Engineer: This site on a CoA-binding protein from Miltoncostaea mixes arginine-rich loops with hydrophobic patches. A nanobody has to accommodate both charge and grease.

The target: MARFAGMADGAPSDEVRRILERHRRIAMVGLSPREDRPSHRVMVHMRAQGYAITPVNPTCDAVDGLPCAASLDEAAERGPLGIVNVFRRAVDIPPVVDDAIRLGAEVVWLQLGLREEGSAARAAAAGLQVVQDRCIKIEHCRFFGGLDVVGLSTGVIGSRRMAAFRP

The starting nanobody: QVQLVEYGGGSVQAGGYLRLSCVASGSLSGFIDLGWYRQAPGKERELVASIIGGDFKEYADSVKGRFTISRDNAKNTVYLQMNSLKPEDTAVYYCAADNLVPDDDRYWGQGTQVTVSS

Modelled complex:
């Protein structure tokens, strides 16, 4: 019988819940226009939950009919950034977070599988709330998914379970 | 780099069952999104089932209640148990392993044919 690796992170975080309640605007950096990509599926879910999504992707004009911003600067011209949700490689995270800080974002949310401690520390020191290594869709389902959520447990889901057989 | 190989495809009558396996050449523990996709003739490839973060499972509406995705990290294998098969499930089934970021790191298997006859 496997231990629930999520017991250490299994309790709901009031901070994550409050972030999702307080902020209704999400700038999604690295959002893919391809329907089969994880970032696209996350966007579809959050939009269906009533969040206003700004795709940030310089390589396309629109995602699912939503006009893309080529940069966080362009996204900020359209309105407050709110949550900056990042789907970028770790090496690409620092400039995105530095832009989010400069442009007055309230939350930096590095998706599941992503950590960048230097950027997290700088954002926190600048007064932003920081979430790392969590899927915004999964966390939303955990707190608000209700009766239609299938397979979601009360445990925290993170990359640690996936590393159980690491050398 | 990881290579994925699907097993378990074949022909079965409607109402039957099959179990697909996707065996990886290396550890699956580093991948965030493990999934099964299918492509029927003349159709686009579609998500069938995925495991995100090791425990969060998603299913296409057309297969909910009939298909179950699971994984065995010790064997570097992802499974798709397919019950109550319908002719509409006929397709080539592909295994994929993905990190949410970056987009260009998705790994695909070669596919295995599933044919469901009425």

Analyst: Every structure and binding effect here is computed, not measured. Numbering runs sequentially along each chain, without an antibody scheme.

Engineer: The binder's CDR2 residues S50 and G53 only graze target R41 and L112, respectively. What does S50->F + G53->Y do to predicted binding?

Analyst: It weakens, and no reliable pose emerges. The rings may crowd the interface, but neither can be blamed alone.

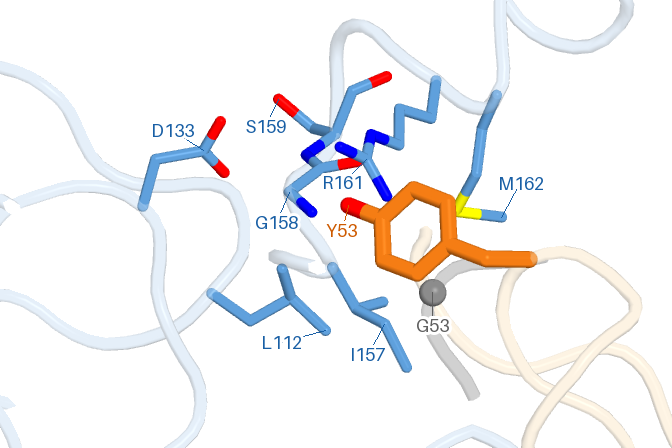
G53->Y near target L112, I157 and M162, with the old side chain gray, the new one orange and target residues blue. These views use one predicted model apiece and draw its polar contacts as dashes; some don't hold up in repeat predictions, and the text doesn't count them.

Engineer: Binder E58, in CDR2, forms salt bridges with target R41 and K137. Does E58->Q make a weaker predicted binder?

Analyst: Yes, much weaker, with no dependable pose. Glutamine keeps the size but drops the charge, which probably matters between these positive groups.

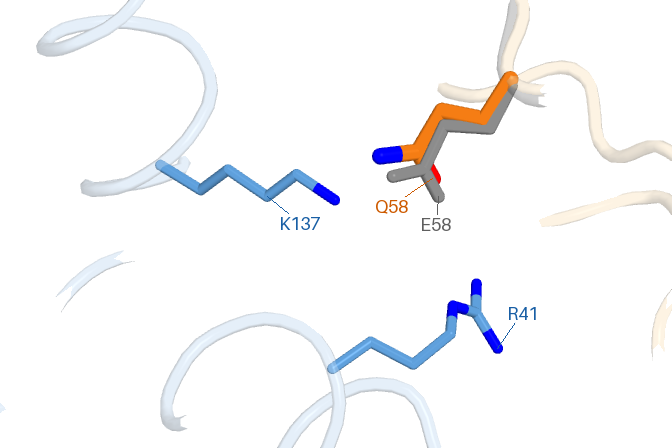
E58->Q, laid onto the earlier design's pose, with target R41 and K137.

Engineer: Binder K57 brushes target V150, while D103 in CDR3 makes a salt bridge and backbone hydrogen bond to target R37. Could K57->T + D103->E cost some modelled grip?

Analyst: No, the modelled grip tightens, making this the running best. The pose shifts: E103 pairs with target R88 and hydrogen-bonds to R89, though near the negative D92, and binder P102 gains target S39. T57 has no steady contact. The reseated loop may help, but neither substitution is isolated.

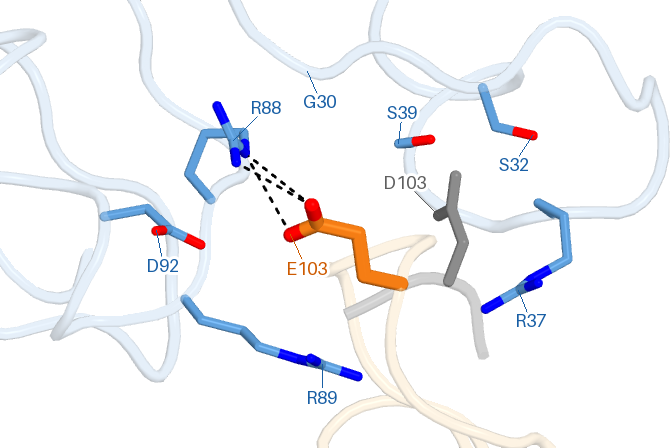
D103->E among target R37, R88, R89 and D92.

Engineer: Binder V101 rests against target R88, R89 and L114. Does V101->L reduce the predicted hold?

Analyst: Yes, the predicted hold falls sharply. Leucine keeps those partners and adds a backbone hydrogen bond to target R37, but binder P102 loses its own, along with its S39 contact. The larger side chain seems to displace its neighbour.

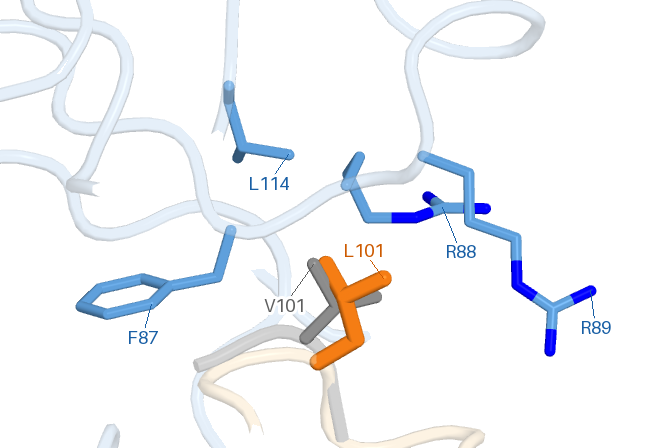
V101->L beside target F87, R88, R89 and L114.

Engineer: Binder I52, in CDR2, packs against target I138. Does I52->L improve computed affinity?

Analyst: Yes, computed affinity improves, and L52 joins the running best. It still meets I138, while binder framework residue Y37 gains packing against target D36. Leucine's branching may fit better, though the contacts explain little.

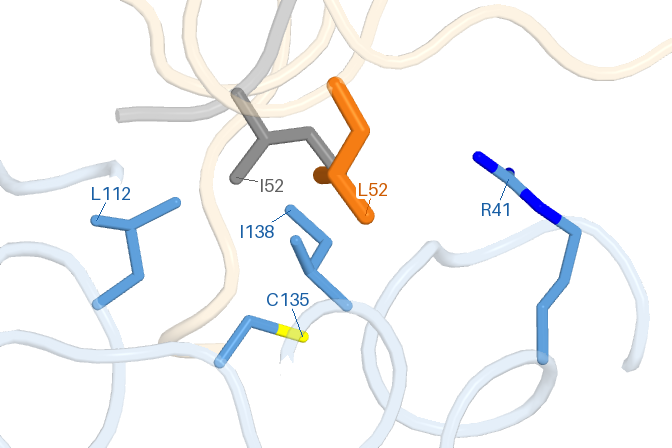
I52->L near target L112, C135 and I138.

Engineer: Binder D33 touches target P38 and pairs with R41. Binder P102 lies against target L31, S32 and S39, its backbone hydrogen-bonded to R37. What follows from D33->E + P102->G?

Analyst: Predicted binding becomes much weaker. E33 keeps its partners, but G102 retains only the hydrogen bond. The pose shifts, and binder S50 and E58 lose their bonds to target R41. Either substitution could contribute.

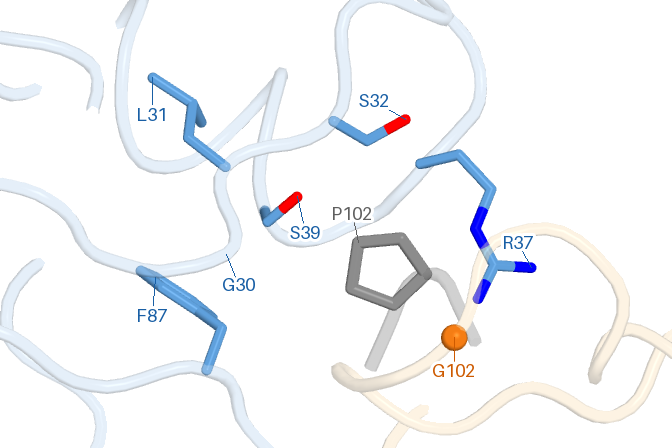
P102->G with target L31, S32, R37 and S39.

Engineer: Does P102->G alone, replacing that same proline against target L31, S32 and S39, make a weaker predicted binder?

Analyst: Yes, far weaker. The packing disappears, the pose moves, and binder E103 loses its salt bridge to target R88. Proline probably both fills this space and stiffens CDR3, and glycine does neither.

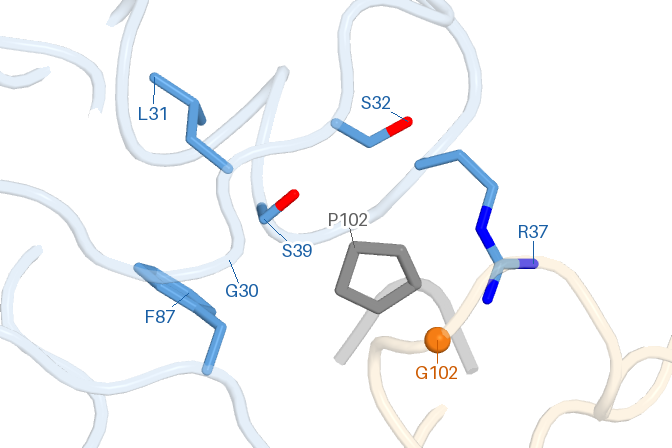
P102->G beside target G30, S32, S39 and F87.

Engineer: Binder D55, in CDR2, scarcely reaches target I157. Could D55->S loosen the modelled grip?

Analyst: No, the modelled grip stays about the same, so D55 remains. Serine finds no lasting partner, and a salt bridge to target R89 passes from binder E103 to D104. Position 55 looks peripheral.

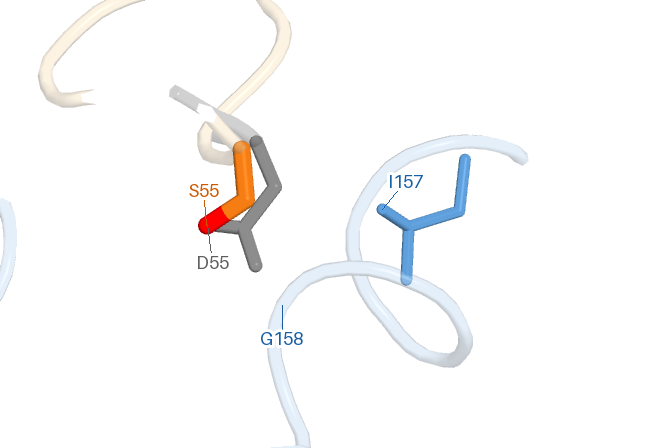
D55->S near target I157 and G158.

Engineer: Binder D33 meets target P38 and R41, and N99 lightly touches target R37 and P38. Does D33->E + N99->T reduce the predicted hold?

Analyst: No, the predicted hold is essentially unaffected, and the pair is not kept. E33 preserves its contacts and T99 skims P38. Binder S50 loses its hydrogen bond to target R41, apparently at little net cost.

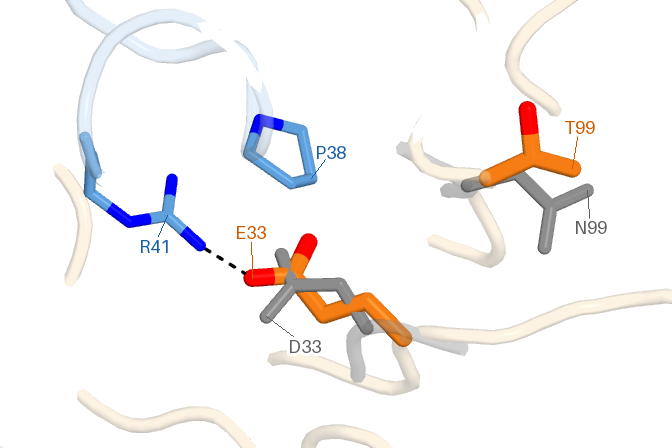
D33->E + N99->T near target P38 and R41.

Engineer: Does D33->E by itself, at that same P38 contact and R41 salt bridge, improve computed affinity?

Analyst: No, computed affinity drops. E33 keeps both partners, but binder S50 and E58 lose their bonds to target R41. The longer acid may disturb that shared arginine. With T99 present, the E58 bridge survives, which might explain the difference.

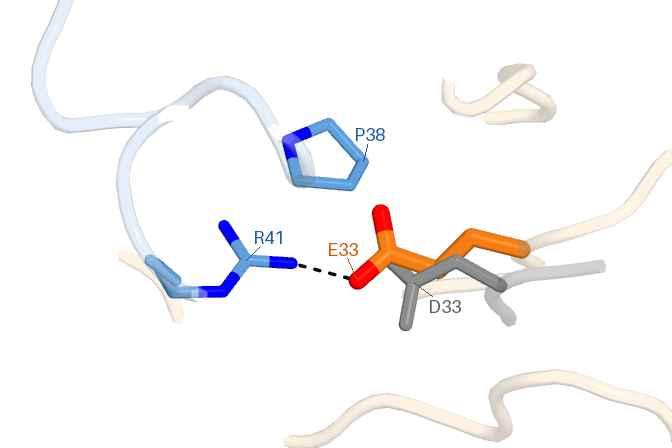
D33->E with target P38 and R41.

Engineer: Binder I32, in CDR1, lies against target L112. What consequence does I32->N have?

Analyst: Predicted binding strengthens, and N32 enters the running best. Asparagine keeps the packing and adds a hydrogen bond to the L112 backbone. A hydrophobic residue still has a polar main chain, and satisfying it probably supplies the gain.

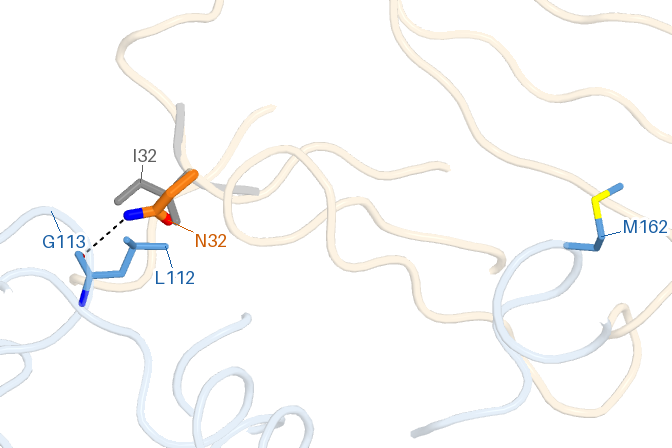
I32->N beside target L112, G113 and M162.

Engineer: Binder P102 now nestles against target G30, L31, S32 and S39, while E103 engages target R88 and R89. Does P102->G + E103->D make a weaker predicted binder?

Analyst: Yes, by a wide margin. The pose shifts, G102 keeps only its backbone bond to target R37, and D103 merely grazes that arginine. This fits proline anchoring the loop, though the acid's share is unresolved here.

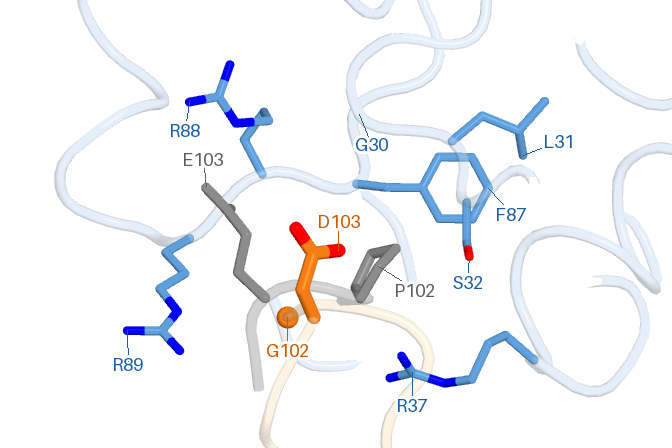
P102->G + E103->D among target S32, R37, R88 and R89.

Engineer: Binder S50 now hydrogen-bonds to target R41, and P102 occupies its niche by target G30 and S39. Could S50->R + P102->N cost modelled grip?

Analyst: Yes, the modelled grip loosens greatly. N102 hydrogen-bonds to target G30, S39 and F87, but R50 puts positive charge beside R41. The pose shifts, and binder N32 loses its bond to target L112. Repulsion and the missing proline are both plausible causes.

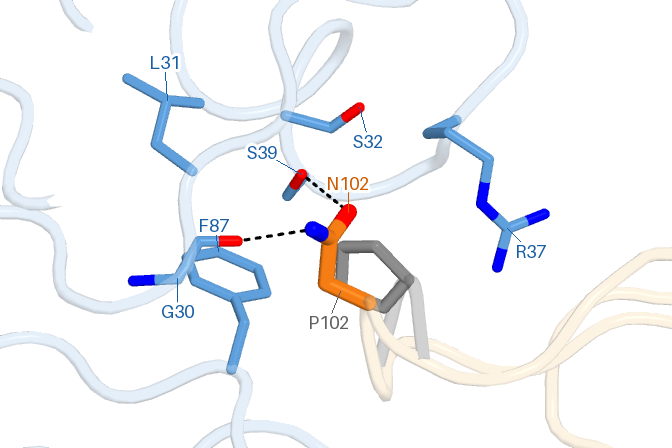
P102->N with target G30, S32, S39 and F87.

Engineer: Binder T57 has no consistent target contact. Does T57->M reduce the predicted hold?

Analyst: No, the predicted hold is about unchanged, and T57 stays. Methionine finds no stable partner either, so its extra length presumably goes unused.

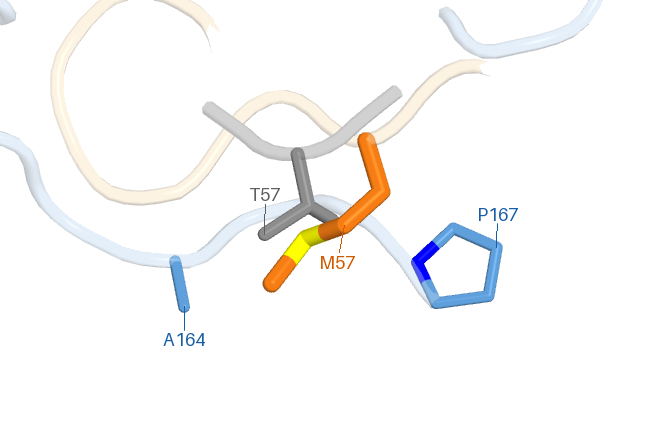
T57->M with target A164 and P167.

Engineer: Binder L52 sits against target I138, and N99 skims target R37 and P38. Does L52->F + N99->E improve computed affinity?

Analyst: No, computed affinity drops steeply. F52 reaches target P38, V42 and C135 as well as I138, while E99 remains marginal. However, binder N32 loses target L112, and binder Y37 its hydrogen bond to target D36. The ring may wedge the surfaces apart, though it is not tested alone.

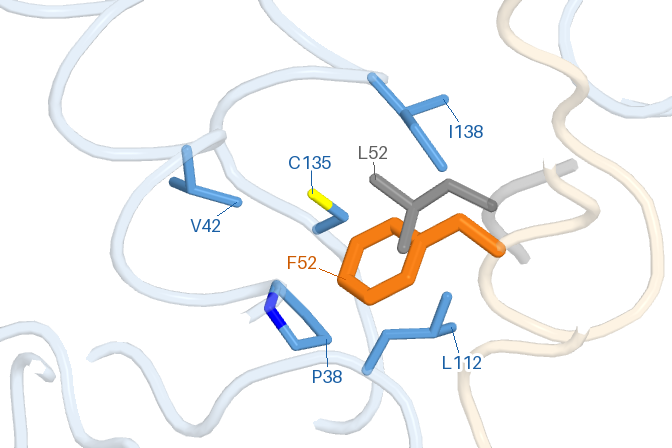
L52->F among target P38, V42, C135 and I138.

Engineer: With N32 in place, binder P102 contacts target G30, L31, S32, R37 and S39. What does P102->G do in this setting?

Analyst: Predicted binding becomes weaker. Only its R37 backbone bond survives, the pose shifts, and binder L100 loses target F87. Again, the proline seems to position its neighbours.

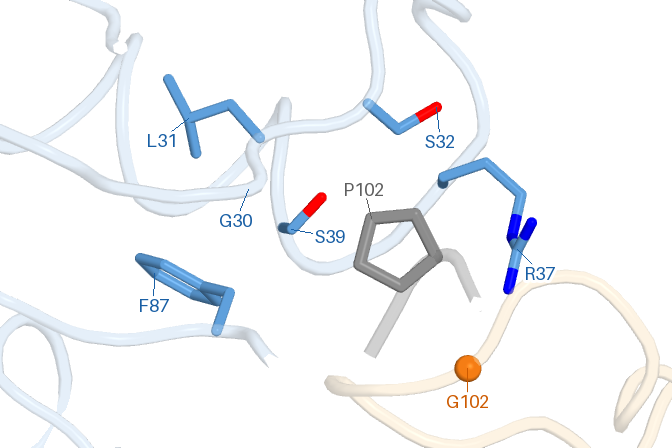
P102->G near target G30, L31, R37 and S39.

Engineer: Binder E58 bridges target R41 and K137, and P102 fills that same niche. Does E58->Y + P102->L make a weaker predicted binder?

Analyst: Yes, a weaker one. Y58 has no steady partner. L102 packs against target G30, S32 and R88 and makes a backbone hydrogen bond with F87. The lost salt bridges are a likely cost, as with glutamine, but leucine's effect cannot be separated.

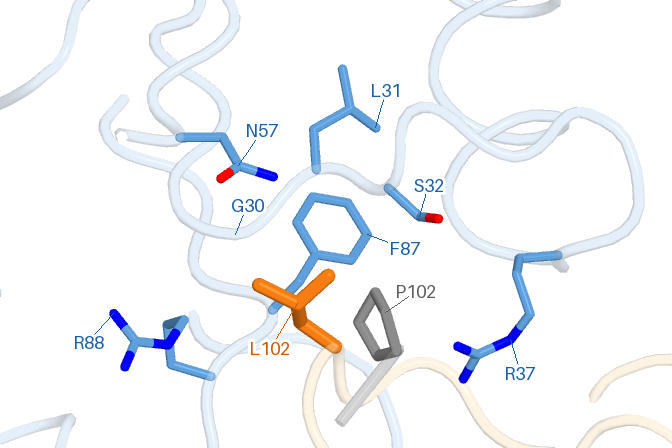
P102->L beside target G30, S32, F87 and R88.

Engineer: Binder E103 forms a salt bridge with target R88 and a hydrogen bond to the R89 backbone. Could E103->D cost modelled grip?

Analyst: No, the modelled grip is much as before, and E103 is retained. Aspartate still pairs with R88 and contacts R89. Either acid appears to serve here, so side-chain length alone may not explain the gain from K57->T + D103->E.

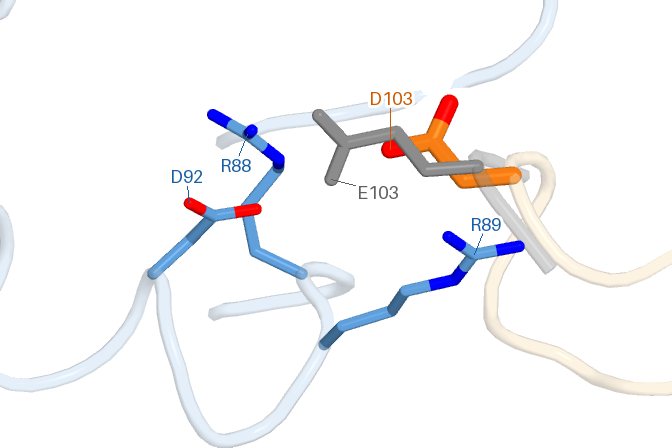
E103->D with target R88, R89 and D92.

Engineer: Which design comes out best overall?

Analyst: The one carrying I32->N + I52->L + K57->T + D103->E. It is predicted to bind far better than the start, with a confidently modelled interface.

Its sequence: QVQLVEYGGGSVQAGGYLRLSCVASGSLSGFNDLGWYRQAPGKERELVASILGGDFTEYADSVKGRFTISRDNAKNTVYLQMNSLKPEDTAVYYCAADNLVPEDDRYWGQGTQVTVSS

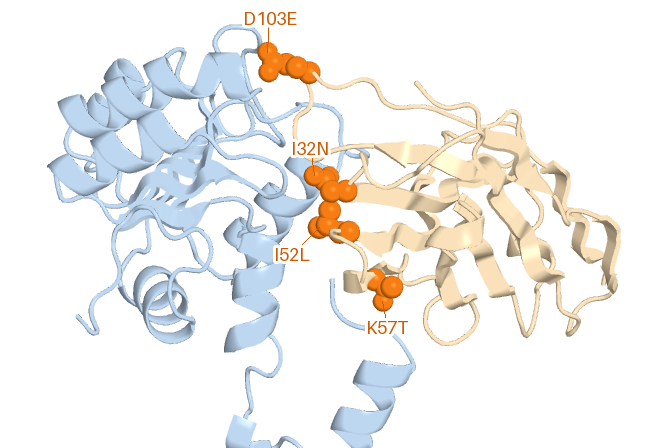
The whole final complex, with the target pale blue, the binder pale orange and side chains that differ from the start as orange spheres.

Engineer: What does this target want from a binder?

Analyst: The predictions favor acids facing its positive charges: binder D33 and E58 at target R41, E58 also at K137, D98 at R37, and either acid at 103 for R88. Small, polar binder S50 completes the group around R41, and N32 satisfies the target's L112 backbone.

They also favor closely fitted hydrophobic side chains: binder L52 and F56 at target I138, L100 and V101 around target F87, and P102 against target G30, L31, S32 and S39. Binder positions 55 and 57 tolerate the changes tried.

The predictions argue against neutralizing binder E58, lengthening D33 on its own, enlarging V101 or putting glycine at 102. Bulky residues at 50, 52 and 53 also look unfavorable, though that evidence comes only from paired substitutions.